The binder covered a patch of β-strands and an adjoining loop on UPF0386 protein Bind_1628 from Beijerinckia indica subsp. indica, a surface that mixed aromatic and aliphatic side chains with charged ones. All structures and binding effects described here were predicted by computation, and none was measured.

Target sequence: MNISRSEQRVLHVLAQGGYVRHQRADNGRILDVLCFTRDGHVLADCTLEVFVKLRRKRLIESKASSPYRISDKGRRSVRAQLDNR

Starting binder sequence: QIVYSFIPKDFDKKTLRETQRLIRRNFIKNGGDPADLEIAKVDESQQEALAKKFGGEVFSKKQLRRYRRLHKKALQ

Co-folded model of the target and the binder:
Amino acid sequence: MNISRSEQRVLHVLAQGGYVRHQRADNGRILDVLCFTRDGHVLADCTLEVFVKLRRKRLIESKASSPYRISDKGRRSVRAQLDNR
Amino acid sequence: QIVYSFIPKDFDKKTLRETQRLIRRNFIKNGGDPADLEIAKVDESQQEALAKKFGGEVFSKKQLRRYRRLHKKALQ
């Protein structure tokens, strides 16, 4: 599975307890996202494009709609990157 | 719906913690569900743009400096 540098950086933040929130338009379309570290800092590298790719790859998940957190697949992806050095 | 408060990421940690406690307390006092409040630490240059995009309240470094000054006097 190919994961971009921006996607890897976001996953690392999420693996440490971070999460992603999104904003929806009136029609339900996602307009933008905010990625939070565990300490409440906003990570600018998490663009809407990065979020969409991570979700499509099932590396992040949510119980309802927001927030999104790292999935078990995402955690395994982060561990595999560390092991392939 | 999430209610945002944008505070500066680069500021005195004690003052930031106290500001966060006050924001949460006031939110709850006004009937808010704490699960709906997100206090975001962002670069001060981005606070207004993010508040325009996501809604919410901005707390500037100027306001936090004023708070710190008043808190220091209260401790003396």
């Amino acid at each position: 599975m190919n994961i971009s540098r921006s996607e890897q950086r976001v996953l690392h933040v999420l693996a440490q307890g971070g999460y992603v929130r999104h904003q929806r338009a009136d029609n339900g379309r996602i307009l933008d996202v905010l990625c939070f570290t565990r300490d409440g800092h906003v990570l600018a590298d998490c663009t809407l494009e990065v979020f969409v790719k991570l979700r499509r790859k099932r590396l992040i998940e949510s119980k309802a709609s927001s927030p999104y957190r790292i999935s078990d697949k995402g955690r395994r992806s982060v561990r595999a990157q560390l092991d392939n050095r | 719906q999430i209610v945002y408060s944008f505070i500066p990421k680069d500021f005195d940690k004690k003052t930031l913690r106290e500001t966060q406690r006050l924001i949460r307390r006031n939110f709850i006092k006004n009937g808010g569900d704490p699960a709906d409040l997100e206090i975001a630490k962002v670069d001060e240059s981005q606070q207004e743009a993010l508040a325009k995009k996501f809604g919410g309240e901005v707390f500037s470094k100027k306001q936090l400096r004023r708070y710190r000054r008043l808190h220091k006097k209260a401790l003396q």

The binder's second strand paired with the target backbone at G40 and V42 and reached across to target Y19, R21 and F36. Its second helix lay against target Q23 and D32 through L34. Each variant was made from the parent sequence, meaning the best design at that point.

The first variant combined K41→L in the second strand with F54→Y in the second helix. K41 had made the backbone pairing, rested against target G40 and H41, and hydrogen-bonded to the backbone of target D39. F54 had touched target Q23, D32, V33 and L34. The variant ranked better and became the parent sequence. L41 kept the pairing and packing, binder Q20 took over the bond to D39, and Y54 retained only target Q23 and L34. The two mutations' effects could not be separated here.

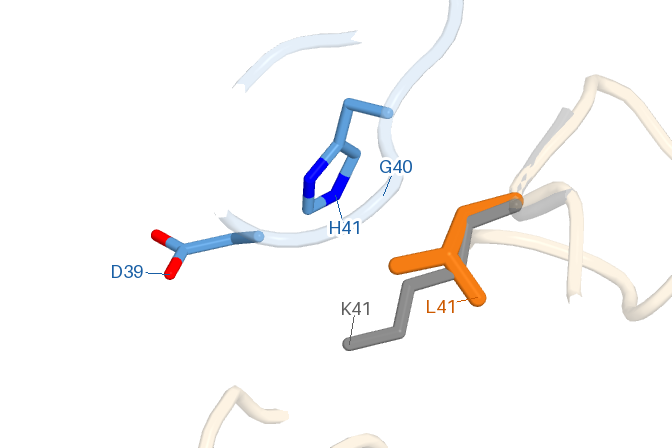
K41→L is shown with the old side chain in gray, the new one in orange, and target D39, G40 and H41 in blue. The close-ups each come from a single predicted structure, whose polar contacts are dashed; the text counts only contacts that most of the models share.

K13→E, Q20→F and L41→N came next. K13 had grazed target D39, Q20 had bonded to its backbone, and L41 had paired with the target loop. This variant underperformed badly in silico and was dropped. It could not be placed reliably on the target. A negative charge near D39, a lost hydrogen bond and a poorer strand former could each have contributed.

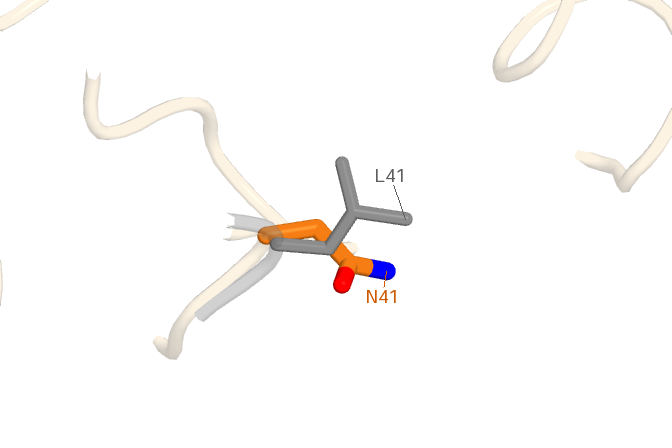
L41→N is shown with the old binder laid onto the new pose and no target residue close enough to draw.

R66→K and H71→F altered third-helix residues that had no lasting contact with the target. The pair was predicted to be very harmful and was not kept. No dependable binding arrangement emerged, a result the contacts did not explain.

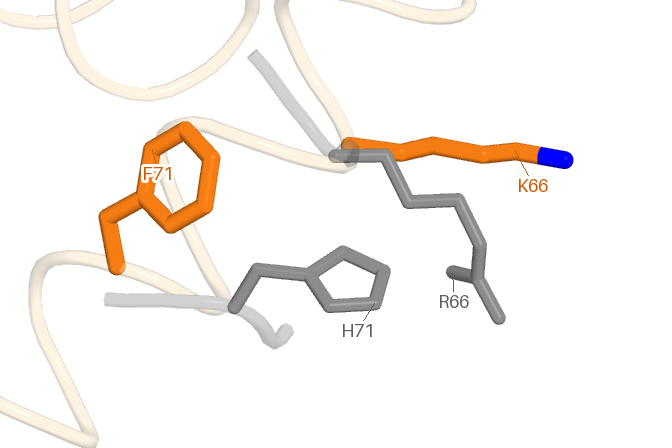
R66→K and H71→F are shown with no target residue close enough to draw.

Y54→F restored the original ring where tyrosine had touched target Q23 and L34. It outperformed the parent sequence in silico and replaced it. F54 regained target D32 and V33, suggesting that the ring settled better without a hydroxyl. Only K41→L now differed from the start, so the earlier gain could be assigned to leucine.

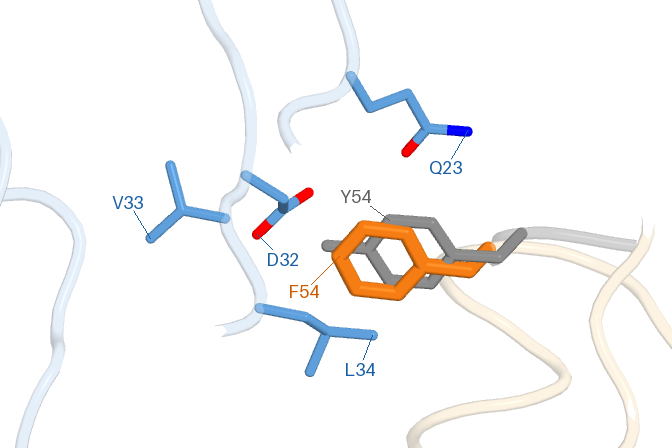
Y54→F is shown beside target Q23, D32, V33 and L34.

Another variant carried E38→W, A40→L and F54→I. E38 had hydrogen-bonded to target Y19, formed a salt bridge with target R21 and, like A40, leaned on target F36. F54 had covered the patch around target L34. The variant ranked far worse and was discarded. The model found no trustworthy placement, possibly because bulkier side chains crowded F36 while isoleucine failed to replace a flat ring.

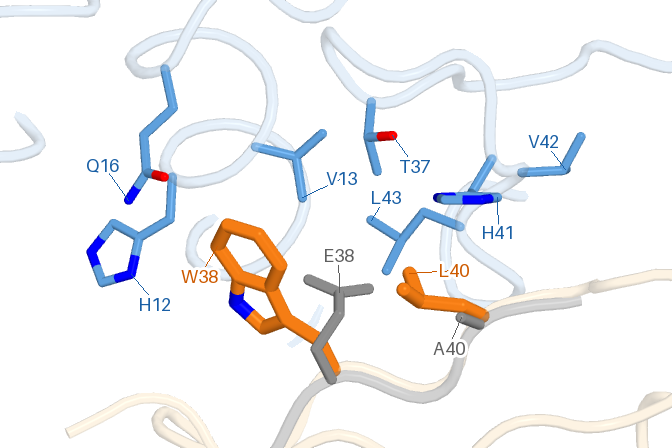
E38→W and A40→L are shown with the old binder laid onto the new pose, near target H12, V13, Q16, T37, H41, V42 and L43.

Q20→R and K53→R were tried together. Q20 by then only brushed target D39, while K53 formed a salt bridge with target D32. The pair was predicted to be harmless but offered no gain, so the parent sequence stayed. R20 bonded to the D39 backbone and R53 preserved the salt bridge, suggesting that either positive side chain could serve opposite D32.

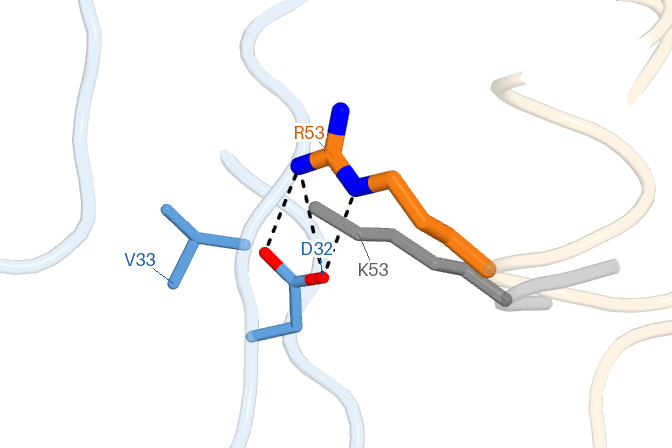
K53→R is shown beside target D32 and V33.

I39→Q, L41→N and F54→L followed. I39 had lightly touched target G40, L41 had lain along the target loop, and F54 had contacted target Q23 and D32 through L34. The combination ranked far worse and was set aside. Its position on the target was uncertain. A more polar pairing strand and the missing aromatic ring were both plausible causes.

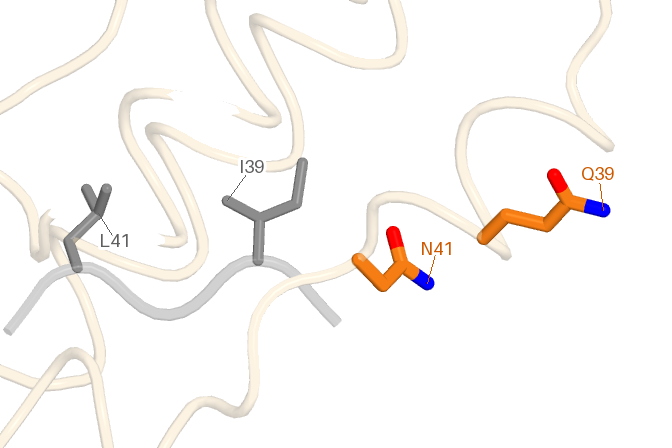
L41→N and I39→Q are shown with the old binder laid onto the new pose and no target residue within drawing range.

The next variant introduced D12→S, Q20→R and L41→I. D12 had no stable target partner, Q20 had skimmed target D39, and L41 had paired with target G40 and V42. It ranked slightly better, and all three mutations were carried forward. S12 stayed out of the interface, R20 bonded to the D39 backbone, and I41 kept leucine's contacts. Isoleucine's preference for β-strands may have helped, although its effect was not isolated.

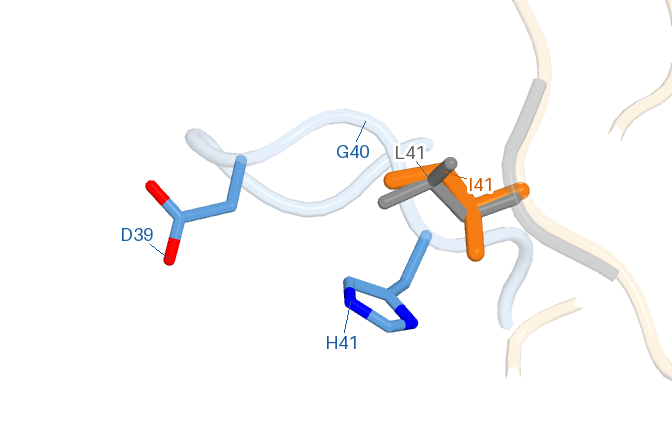
L41→I is shown beside target D39, G40 and H41.

S5→A changed a first-strand residue with no persistent target contact. It was predicted to be slightly helpful and entered the parent sequence. A5 also stayed off the target, but neighboring Y4 gained contact with target R21. The benefit may have come indirectly, through a small adjustment of the strand.

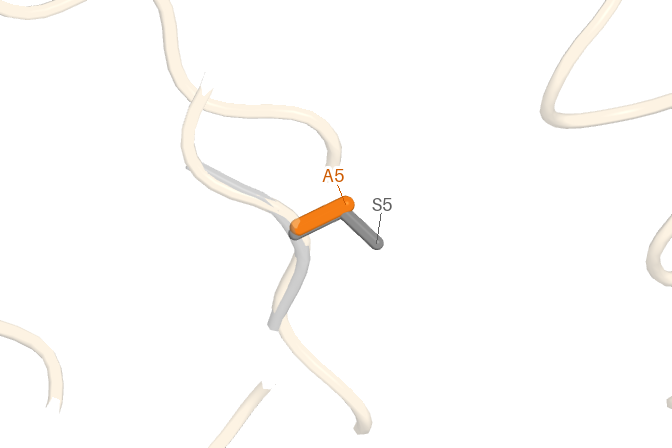
S5→A is shown with no target residue close enough to draw.

E38→L and K53→Q replaced two charged residues. E38 had engaged target Y19, R21 and F36, while K53 had a salt bridge to target D32 and a hydrogen bond from its backbone to target Q23. The variant underperformed heavily in silico and was rejected. No reliable complex was modelled. Losing both salt bridges and the bond to Y19 probably removed too much polar complementarity.

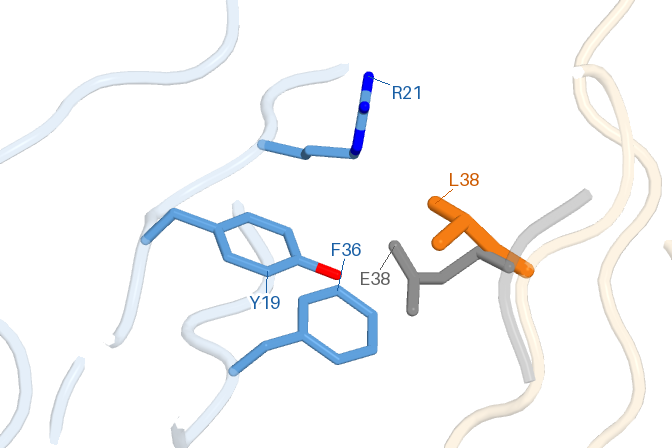
E38→L is shown beside target Y19, R21 and F36.

E38→Q was then made alone, neutralizing the partner of target Y19 and R21. It ranked about the same and was not adopted. Q38 hydrogen-bonded to both and still lay against target F36, although binder Y4 lost target L34. The charge appeared dispensable when a similarly shaped side chain supplied hydrogen bonds.

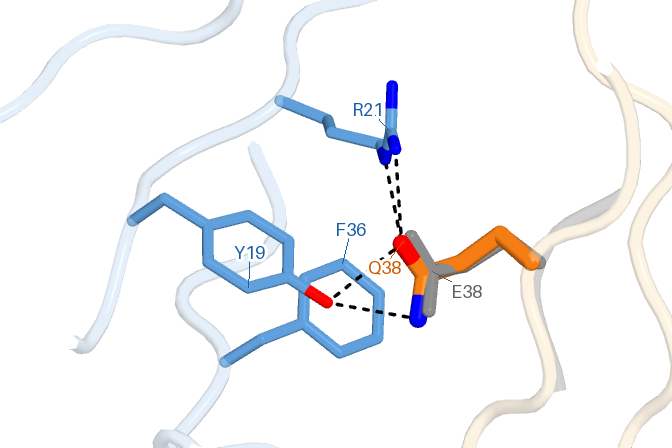
E38→Q is shown beside target Y19, R21 and F36.

I2→W and K9→H changed two loop residues. I2 had rested on target R21, and K9 had made glancing contact with target H41. The pair was predicted to be strongly harmful and was left behind. Both contacts persisted, but binder Y4 lost target R21 and L34, and binder F54 lost target V33. The large tryptophan may have displaced nearby packing, though H9 could not be ruled out.

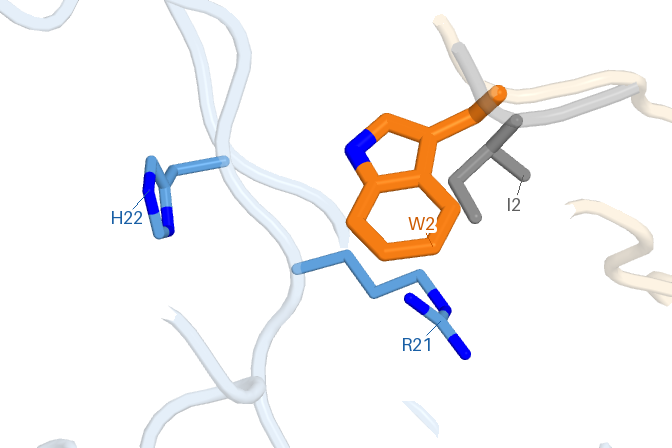
I2→W is shown beside target R21 and H22.

I2→P and I41→P replaced the isoleucines touching target R21 and pairing with target G40 and V42, respectively. The variant ranked far worse, leaving the parent sequence unchanged. P2 still touched R21, but P41 lost the backbone hydrogen bonds and scarcely met the loop. Binder R20 shifted from target D39 to G40, binder Y4 left R21, and binder F6 reached target L34. Proline lacks a backbone amide hydrogen, so broken strand pairing was the likely cause.

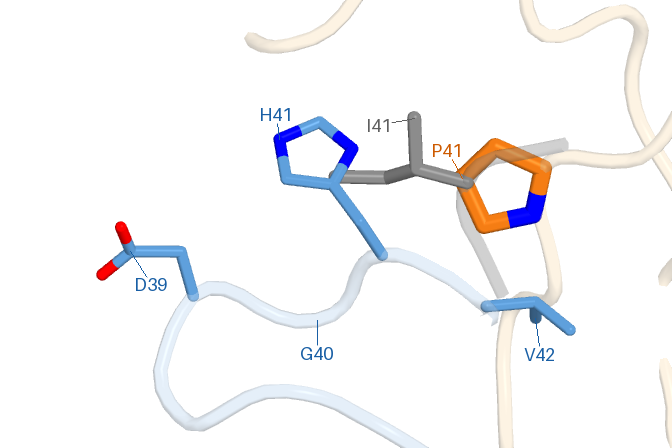
I41→P is shown beside target D39, G40, H41 and V42.

I2→D, I41→Y and F54→I altered the residues facing target R21, the target loop and the patch around target L34, respectively. The set underperformed by a wide margin in silico and was not retained. With no credible placement, its new contacts could not be read. Removal of the ring at binder position 54 was one possible cause among several.

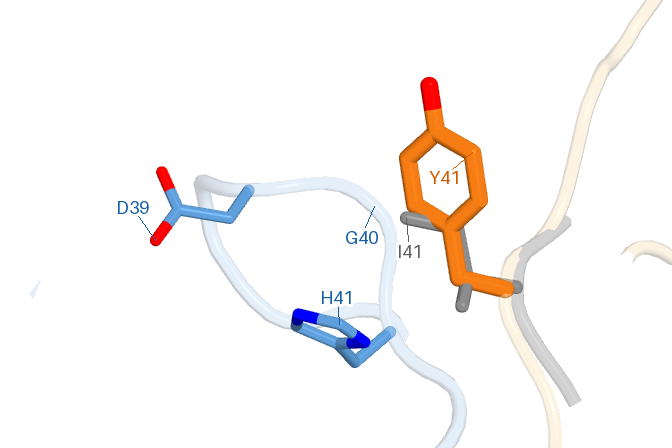
I41→Y is shown beside target D39, G40 and H41.

L50→N, K53→N and F54→L all fell in the second helix. L50 and F54 had shared target L34, and K53 had bonded with target Q23 and D32. These mutations were predicted to be very harmful and were dropped. The binder had no well-defined position, perhaps because the helix had given up hydrophobic surface and a positive charge at once.

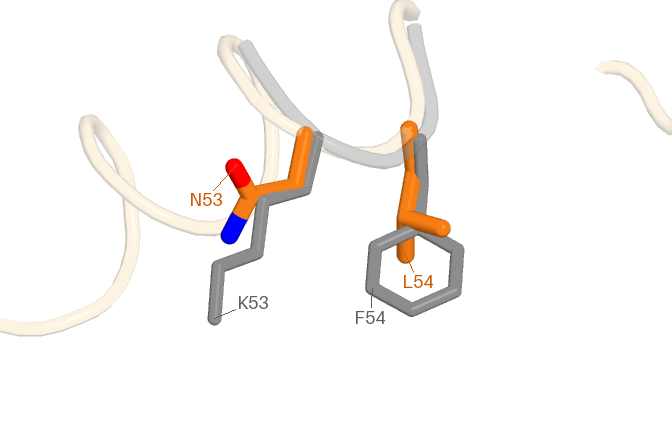
F54→L and K53→N are shown with the old binder laid onto the new pose and no target residue near enough to draw.

F54→Y was tested alone, on the ring touching target Q23, D32, V33 and L34. It ranked far worse, and phenylalanine stayed. Y54 exchanged packing against V33 for a hydrogen bond to its backbone, while binder I2 and Y4 both lost target R21. Accommodating the hydroxyl may have shifted the binder, at a cost the new bond did not repay.

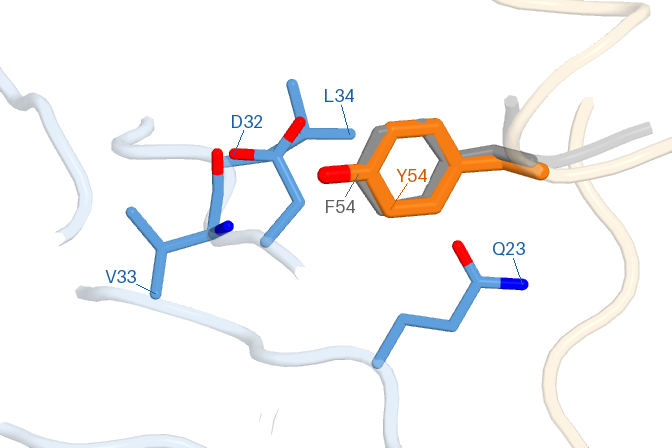
F54→Y is shown beside target Q23, D32, V33 and L34.

I2→P was paired with R20→Q. I2 had contacted target R21, and R20 had bonded to the backbone of target D39. The variant ranked about level with the parent sequence and did not replace it. Both contacts survived. Binder Q1 gained a hydrogen bond to target Q23 as binder K53 lost its own, and binder Y4 left R21. Tolerance of P2 here pointed to P41 as the problem in the double-proline variant.

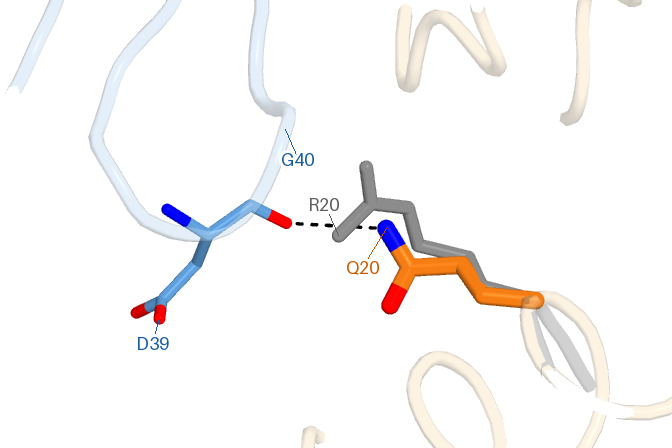
R20→Q is shown beside target D39 and G40.

The best design overall carried S5→A, D12→S, Q20→R and K41→I. It ranked far better than the start, and its interface was predicted with confidence.

Final binder sequence: QIVYAFIPKDFSKKTLRETRRLIRRNFIKNGGDPADLEIAIVDESQQEALAKKFGGEVFSKKQLRRYRRLHKKALQ

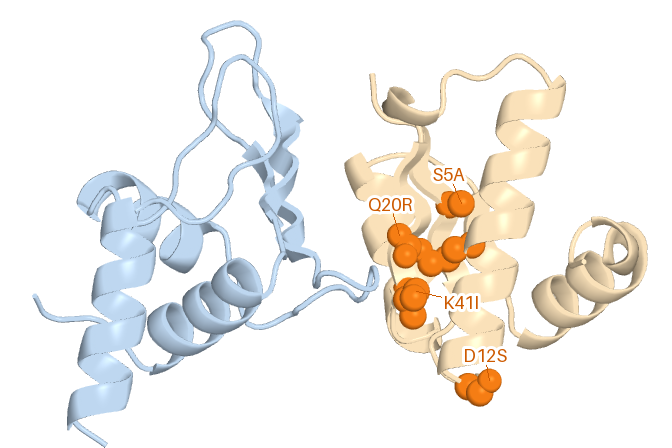
The final complex is shown with the target in pale blue, the binder in pale orange, and side chains that differ from the start as orange spheres.

The predictions favored a binder strand paired with target G40 and V42, with leucine or isoleucine at binder position 41. They also favored phenylalanine at position 54, set against target Q23 and D32 through L34. Position 38 accepted glutamate or glutamine to hydrogen-bond near target Y19 and R21, and position 53 accepted lysine or arginine opposite target D32. Either arginine or glutamine at position 20 could reach the backbone of target D39, whose side chain formed a salt bridge with binder K13 in the final model. Binder I2, Y4, A40, V42 and L50 supplied the surrounding packing.

The predictions argued most clearly against tyrosine at position 54 and proline at position 41. Aliphatic replacements at 54, nonpolar residues at 38, asparagine or tyrosine at 41, neutral residues at 53 and added bulk at 2 or 40 also appeared only in poorly ranked variants, though always alongside other mutations.